The target was a peptidyl-prolyl cis-trans isomerase from Methylococcales.

Target sequence: MLINRLFQLYIATVLIMTTNACSAPDSKQDPKQTLVQGEAFLTDNAAKPGVVKTPSGLQYQVISEGTGKKPAASDSVTVNYTGSLISGTVFDEGKGITFPLNAVISGWTEGVQLMSEGSRYRFFIPSALAYGEHGAGRVIPPNAALIFDIDLIKVNR

Starting minibinder: SMSPFEELLEILEKAINGELSKEEFYEELIKFIEKWLAKFIFGLRFKQKFEELYKEGADIEKFIDAAEELAMMLA

This is the structural model for those sequences.
């Protein structure tokens, strides 16, 4: 009976609204402060051993290097990923997700092209190469810099 | 003006109440994602989930489960 599911969804929605009203702050900061904090993080991060900064401002660290082909922007790719804010809050993760590389945020489009099939990279993405001043729902605040761990599983030509 | 969360709940309600066939619900979910979530990585993840469910001929309840998960992310 599907009526019970609508009731369960309503109850879950009420619980989310009440916890959001009382929840700890992950946190609706002033967008200017979020931008400044992201820039400070990226400046410090670029100085760390093993971190590479590209001309766009994208930063990455090779966790492990694969042996396969690198994708082009016109390819589809299959990845595992974990996305987090610089605070450490994980906002999304996915396994075996396939998509056109030219249909994602520009930090991913550039970054995944650097990877060989079978690689695992960590990306540190300025907000301008991610979701910018608009953010993404309640999940990603305006001006947020993002961290993505990506496994490139397959390049689909 | 309705939020993405409120719009998704409306689509869910129609599906749960039997007002949409599985095919119509799938089409509404894809249109919803393309309207609101086209450039979001989690939007692409859910689009793929719905496409996979459709391709494998899954029951409407599996679509409802996935759509409820998406609604929780948008709440």
């Amino acid at each position: 009976m599907l009526i019970n599911r609508l009731f369960q969804l309503y109850i879950a929605t009420v619980l989310i609204m009440t916890t959001n009203a009382c929840s700890a702050p992950d946190s609706k900061q002033d967008p200017k402060q979020t931008l400044v904090q992201g820039e400070a993080f990226l400046t410090d991060n670029a100085a760390k051993p093993g971190v590479v900064k590209t001309p766009s401002g994208l930063q990455y660290q090779v966790i492990s290097e694969g042996t396969g082909k690198k994708p082009a922007a016109s390819d589809s790719v299959t990845v595992n990923y974990t996305g987090s804010l610089i605070s450490g809050t994980v906002f999304d993760e996915g396994k075996g997700i396939t998509f056109p590389l030219n249909a994602v945020i520009s930090g991913w489009t550039e970054g995944v092209q650097l990877m060989s099939e079978g690689s695992r990279y960590r990306f540190f993405i300025p907000s301008a190469l991610a979701y910018g001043e608009h953010g993404a729902g309640r999940v990603i605040p305006p001006n947020a810099a993002l961290i993505f761990d990506i496994d490139l599983i397959k390049v689909n030509r | 003006s309705m939020s993405p969360f409120e719009e998704l709940l409306e689509i869910l309600e129609k599906a749960i109440n039997g007002e949409l066939s599985k095919e119509e619900f799938y089409e509404e979910l894809i249109k919803f994602i393309e309207k609101w979530l086209a450039k979001f990585i989690f939007g692409l993840r859910f689009k793929q989930k719905f496409e996979e469910l459709y391709k494998e001929g899954a029951d409407i309840e599996k679509f409802i489960d996935a759509a409820e998960e998406l609604a929780m992310m948008l709440a």

All structures were predicted, and every verdict on binding was computed from them rather than measured.

F40K+F46L was predicted to be severely damaging. In a binder loop, Phe40 had rested against target Tyr131 and Ala136, while Phe46 in helix 3 had no consistent target partner. The variant could not be placed reliably on the target, so the loss could not be traced to a contact or to either swap.

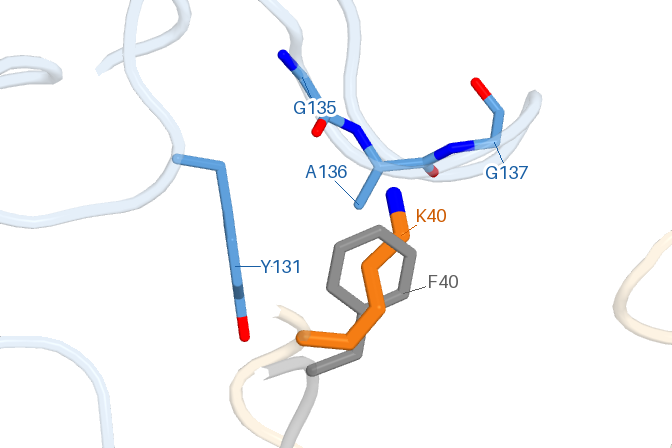
F40K overlaid on the baseline pose, with the old side chain gray, the new one orange and target Tyr131, Gly135, Ala136 and Gly137 blue. Only one of the repeated predictions is pictured each time, with dashes for its possible hydrogen bonds; the text counts only contacts that most of the models share.

M72E was predicted to be tolerated, without improving on the baseline. This helix 4 position lost its nonpolar contact with target Ile16, while its backbone gained a hydrogen bond to target Arg138. The two changes may have offset each other, and methionine stayed.

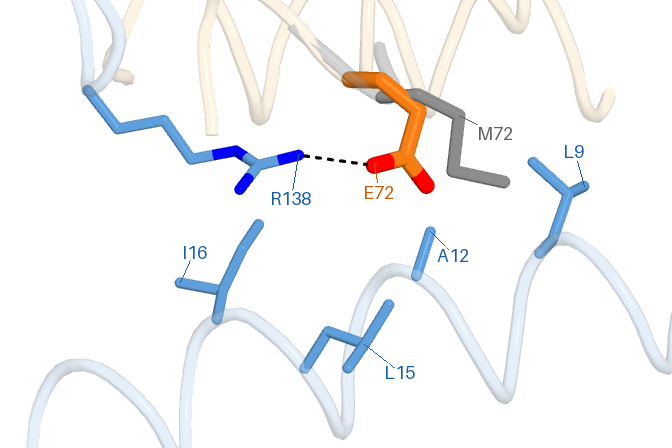
M72E beside target Leu9, Ala12, Leu15, Ile16 and Arg138.

The calculation strongly disfavored I64P. Binder Ile64 had leaned on target Arg5, and with proline no dependable complex emerged. Proline lacks the amide hydrogen that helical bonding needs, so it probably disturbed helix 4.

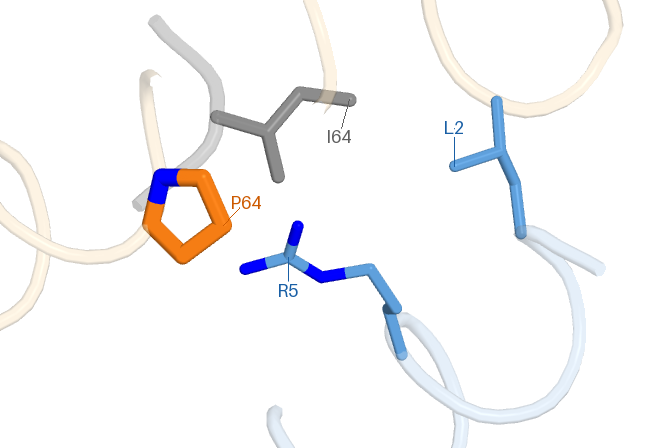
I64P overlaid on the baseline pose, near target Leu2 and Arg5.

L44H was predicted to be highly advantageous and became the baseline. Leucine in binder helix 3 had lain against target Phe99. Histidine preserved that contact and added a hydrogen bond to the backbone of target Ala103. Its flat, polar ring apparently suited a site where an aromatic side chain adjoined an available backbone group.

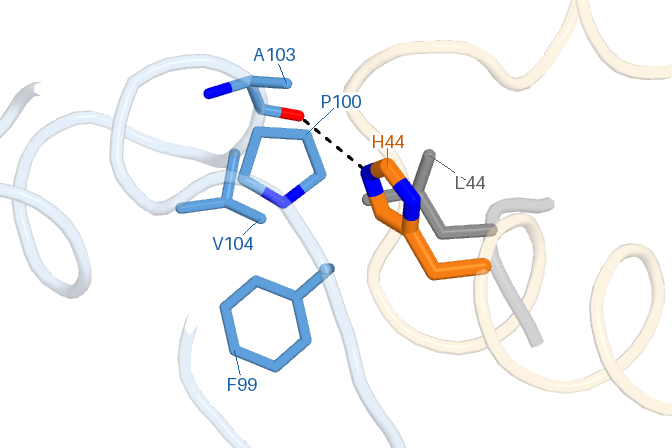
L44H among target Phe99, Pro100, Ala103 and Val104.

For K39M+E68Y, the predicted effect was strongly negative. Binder Lys39 had only grazed the target, whereas methionine settled against target Ala103 and Val104. In helix 4, tyrosine exchanged the salt bridge between Glu68 and target Arg5 for contacts with target Leu9 and Ile16, and the binder's own Ile16 also reached that leucine. The added nonpolar contact did not explain the decline, and neither swap could be singled out.

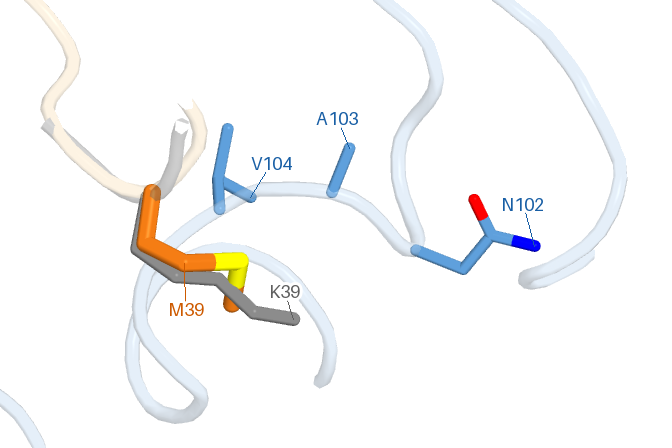
K39M next to target Asn102, Ala103 and Val104.

E68P was disfavored by the calculation. Proline met target Tyr10, but binder positions 65 and 68 both lost their salt bridges to target Arg5. Binder Ile16 also left target Leu6, and the backbone of binder Met72 released target Arg138. Such scattered losses suggested that proline had distorted or shifted helix 4.

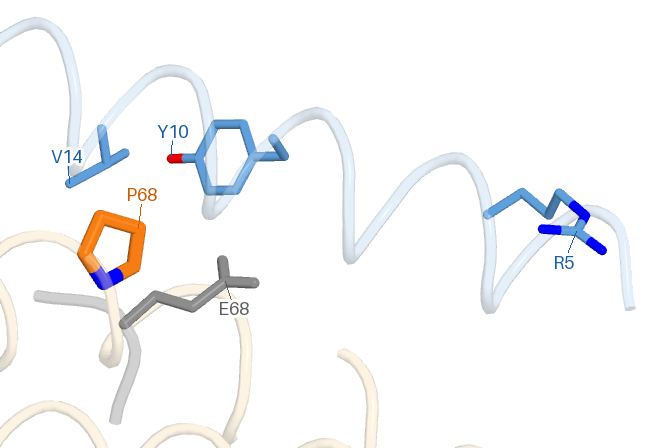
E68P with target Arg5, Tyr10 and Val14.

With E68F, the predicted effect was neutral, and the baseline stood. The ring gave up the salt bridge and lay against target Gln8, Leu9 and Ala12, while binder Glu61 reached target Met1. Packing along this target helix could apparently stand in for the charge pair.

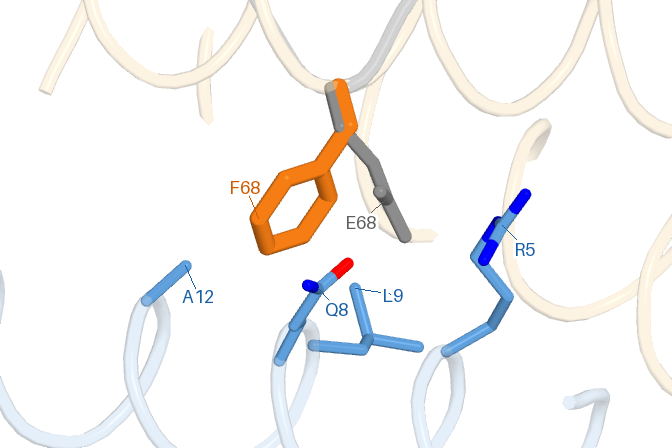
E68F alongside target Arg5, Gln8, Leu9 and Ala12.

K39T+L74K was predicted to be very damaging. Both binder positions had been peripheral, Lys39 brushing the target loop around Ala103 and Leu74 skimming target Gly137 and Arg138. No trustworthy arrangement was found for the variant, and those faint original contacts did not account for so large a change.

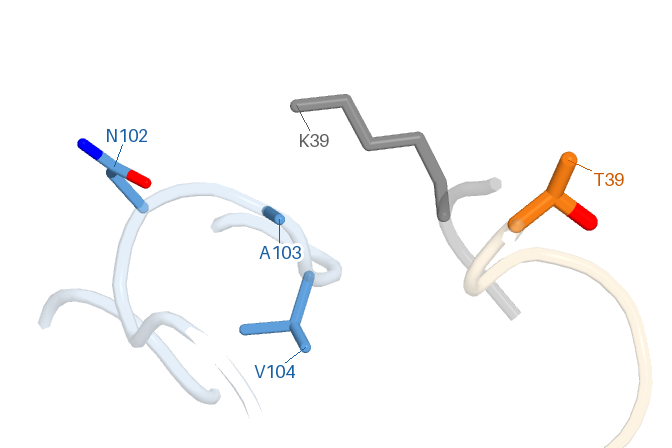
K39T overlaid on the baseline pose, by target Asn102, Ala103 and Val104.

L74E was heavily disfavored by the calculation. Glutamate made no lasting contact, although the positively charged target Arg138 had been near the leucine. Since variants with either charge here fared badly, Leu74 may have helped hold the end of helix 4 in place, a role that its target contacts would not reveal.

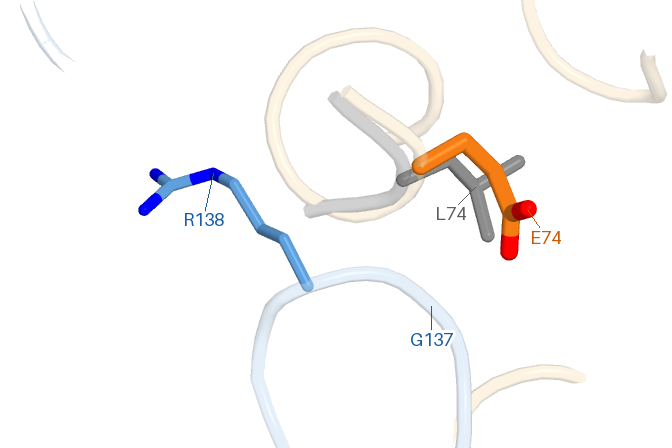
L74E near target Gly137 and Arg138.

I64Q+E68R was predicted to be tolerated but was not carried forward. Neither new helix 4 residue engaged the target steadily, binder Asp65 lost its salt bridge to target Arg5, and binder Ile16 parted from target Leu6. The contacts around Arg5 therefore seemed dispensable, which supported backbone disruption as the reason for the earlier proline results.

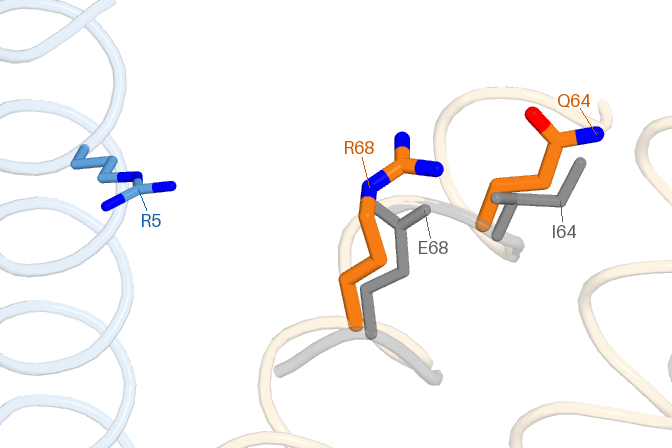
I64Q+E68R around target Arg5.

The predicted effect of W36H+F40K was positive, and both swaps joined L44H in the baseline. Position 36 in helix 2 had no regular target partner before or after. Lys40 lay against target Tyr131 and Ala136 as phenylalanine had, plausibly through its methylene chain. These contacts left the gain unexplained and creditable to neither swap alone. The result did cast suspicion on F46L in the earlier pairing, although that variant had also lacked His36 and His44.

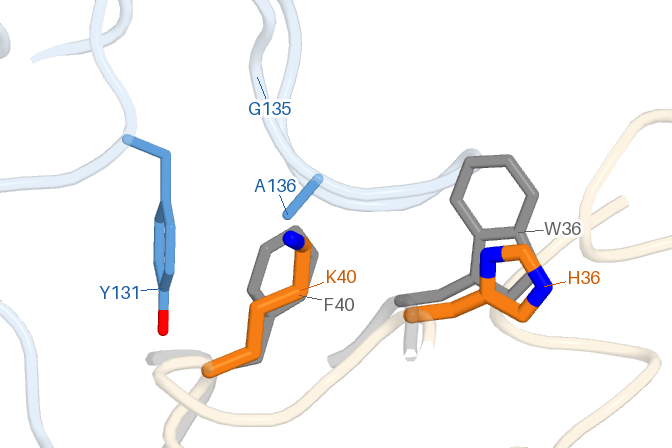
W36H+F40K with target Tyr131, Gly135 and Ala136.

The calculation was indifferent to I16V, so isoleucine remained. In helix 1, binder Ile16 had spanned target Leu2 and Leu6, whereas the shorter valine reached only Leu6. The contact with Leu2 seemed to contribute little.

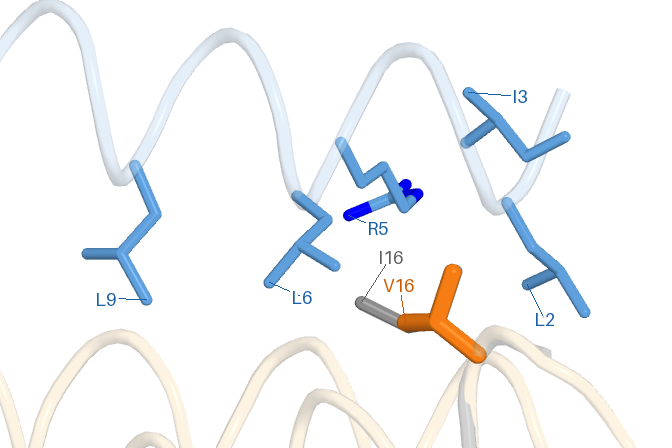
I16V facing target Leu2, Ile3, Arg5, Leu6 and Leu9.

A38P+H44Q was predicted to be damaging. Proline in the binder loop lost alanine's glancing contact with target Ala103. Glutamine stayed against target Phe99 but made no hydrogen bond to the Ala103 backbone. New contacts from binder Lys39 to target Val104, and from binder Ile41 to target Phe99 and Phe148, did not compensate. The outcome fitted a role for the histidine's hydrogen bond, though proline could also have strained the loop.

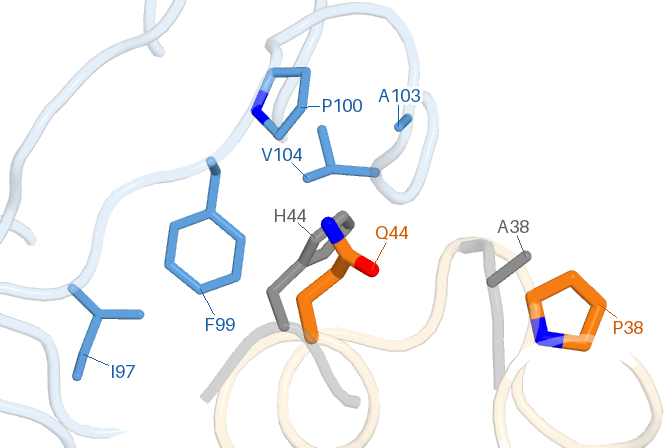
A38P+H44Q amid target Ile97, Phe99, Pro100, Ala103 and Val104.

Q48K had a sharply negative predicted effect. From helix 3, glutamine had hydrogen-bonded to the backbone of target Gly96 and Thr98 while resting on Ile97 between them. Lysine bonded to the backbone of target Lys95 and Gly96 instead. Despite gains elsewhere, binder Lys40 lost target Ala136, and binder Ile41 lost target Val104 and its hydrogen bond to target Tyr131. An amide can both donate and accept hydrogen bonds along a strand edge, whereas lysine only donates, which may have shifted the helix.

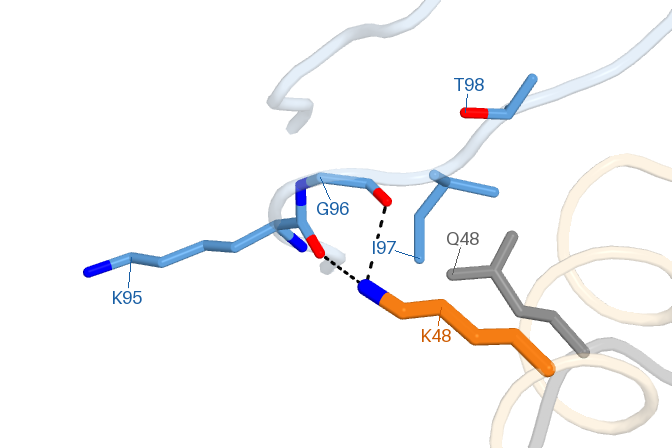
Q48K along target Lys95, Gly96, Ile97 and Thr98.

I16L+M73K was strongly disfavored by the calculation. Binder Leu16 left target Leu2 and touched target Arg5, Leu6 and Leu9. In helix 4, Met73 had covered target Asp92 and Val139. Lysine kept the backbone pairing with target Arg138, formed a salt bridge with Asp92 and bonded to the backbone of target Phe91, but lost Val139. Further hydrogen bonds appeared to target Asn20 and Asn102. Partly burying a charge may have cost more than these bonds returned, although neither swap was tested alone.

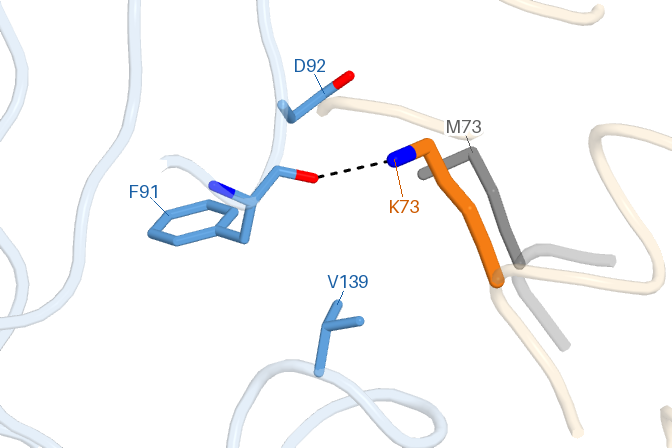
M73K beside target Phe91, Asp92 and Val139.

F42K+D65Y was predicted to be highly damaging. Binder Phe42 in helix 3 had touched target Ala136, and Asp65 in helix 4 had paired with target Arg5. The variant yielded no credible binding geometry. Because losing that salt bridge had been tolerated before, replacing the aromatic ring with a charge was the likelier cause, though the bulky tyrosine could not be excluded.

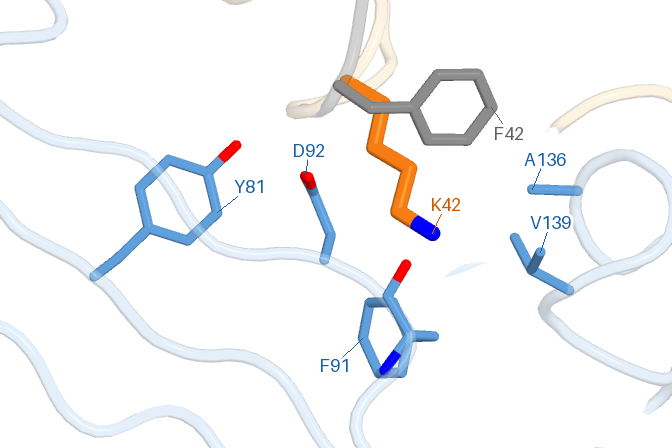
F42K overlaid on the baseline pose, among target Tyr81, Phe91, Asp92, Ala136 and Val139.

The best design carried W36H+F40K+L44H. It was strongly favored over the start by the calculation, and its interface was predicted with confidence.

Final sequence: SMSPFEELLEILEKAINGELSKEEFYEELIKFIEKHLAKKIFGHRFKQKFEELYKEGADIEKFIDAAEELAMMLA

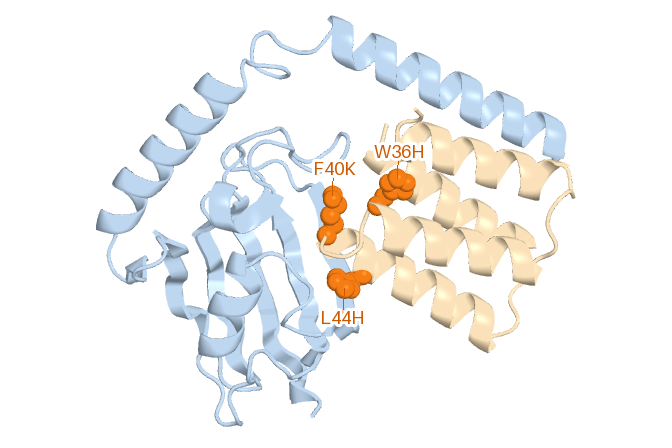
The whole final complex, with the target pale blue, the binder pale orange and the side chains from W36H+F40K+L44H as orange spheres.

The predictions favored a binder anchored by helix 3 and the loop before it. The clearest preferences were histidine at 44, combining packing against target Phe99 with a bond to the Ala103 backbone, and glutamine at 48, matching the target's strand edge. Binder Ile41 sat among target Tyr81, Val104, Ile105 and Trp108, and binder Arg45 paired with target Asp92, though neither was varied. Position 40 accommodated phenylalanine or, alongside His36 and His44, lysine. Nonpolar side chains appeared preferable at binder positions 42, 73 and 74, as did keeping Phe46, but only position 74 was tested alone.

Against the target's amino-terminal helix, the predictions were more permissive, accepting valine at binder position 16 and the loss of the salt bridges to target Arg5. They argued against proline in helix 4, lysine at 48 and charge at 74, and against assuming that extra contacts would make a better design.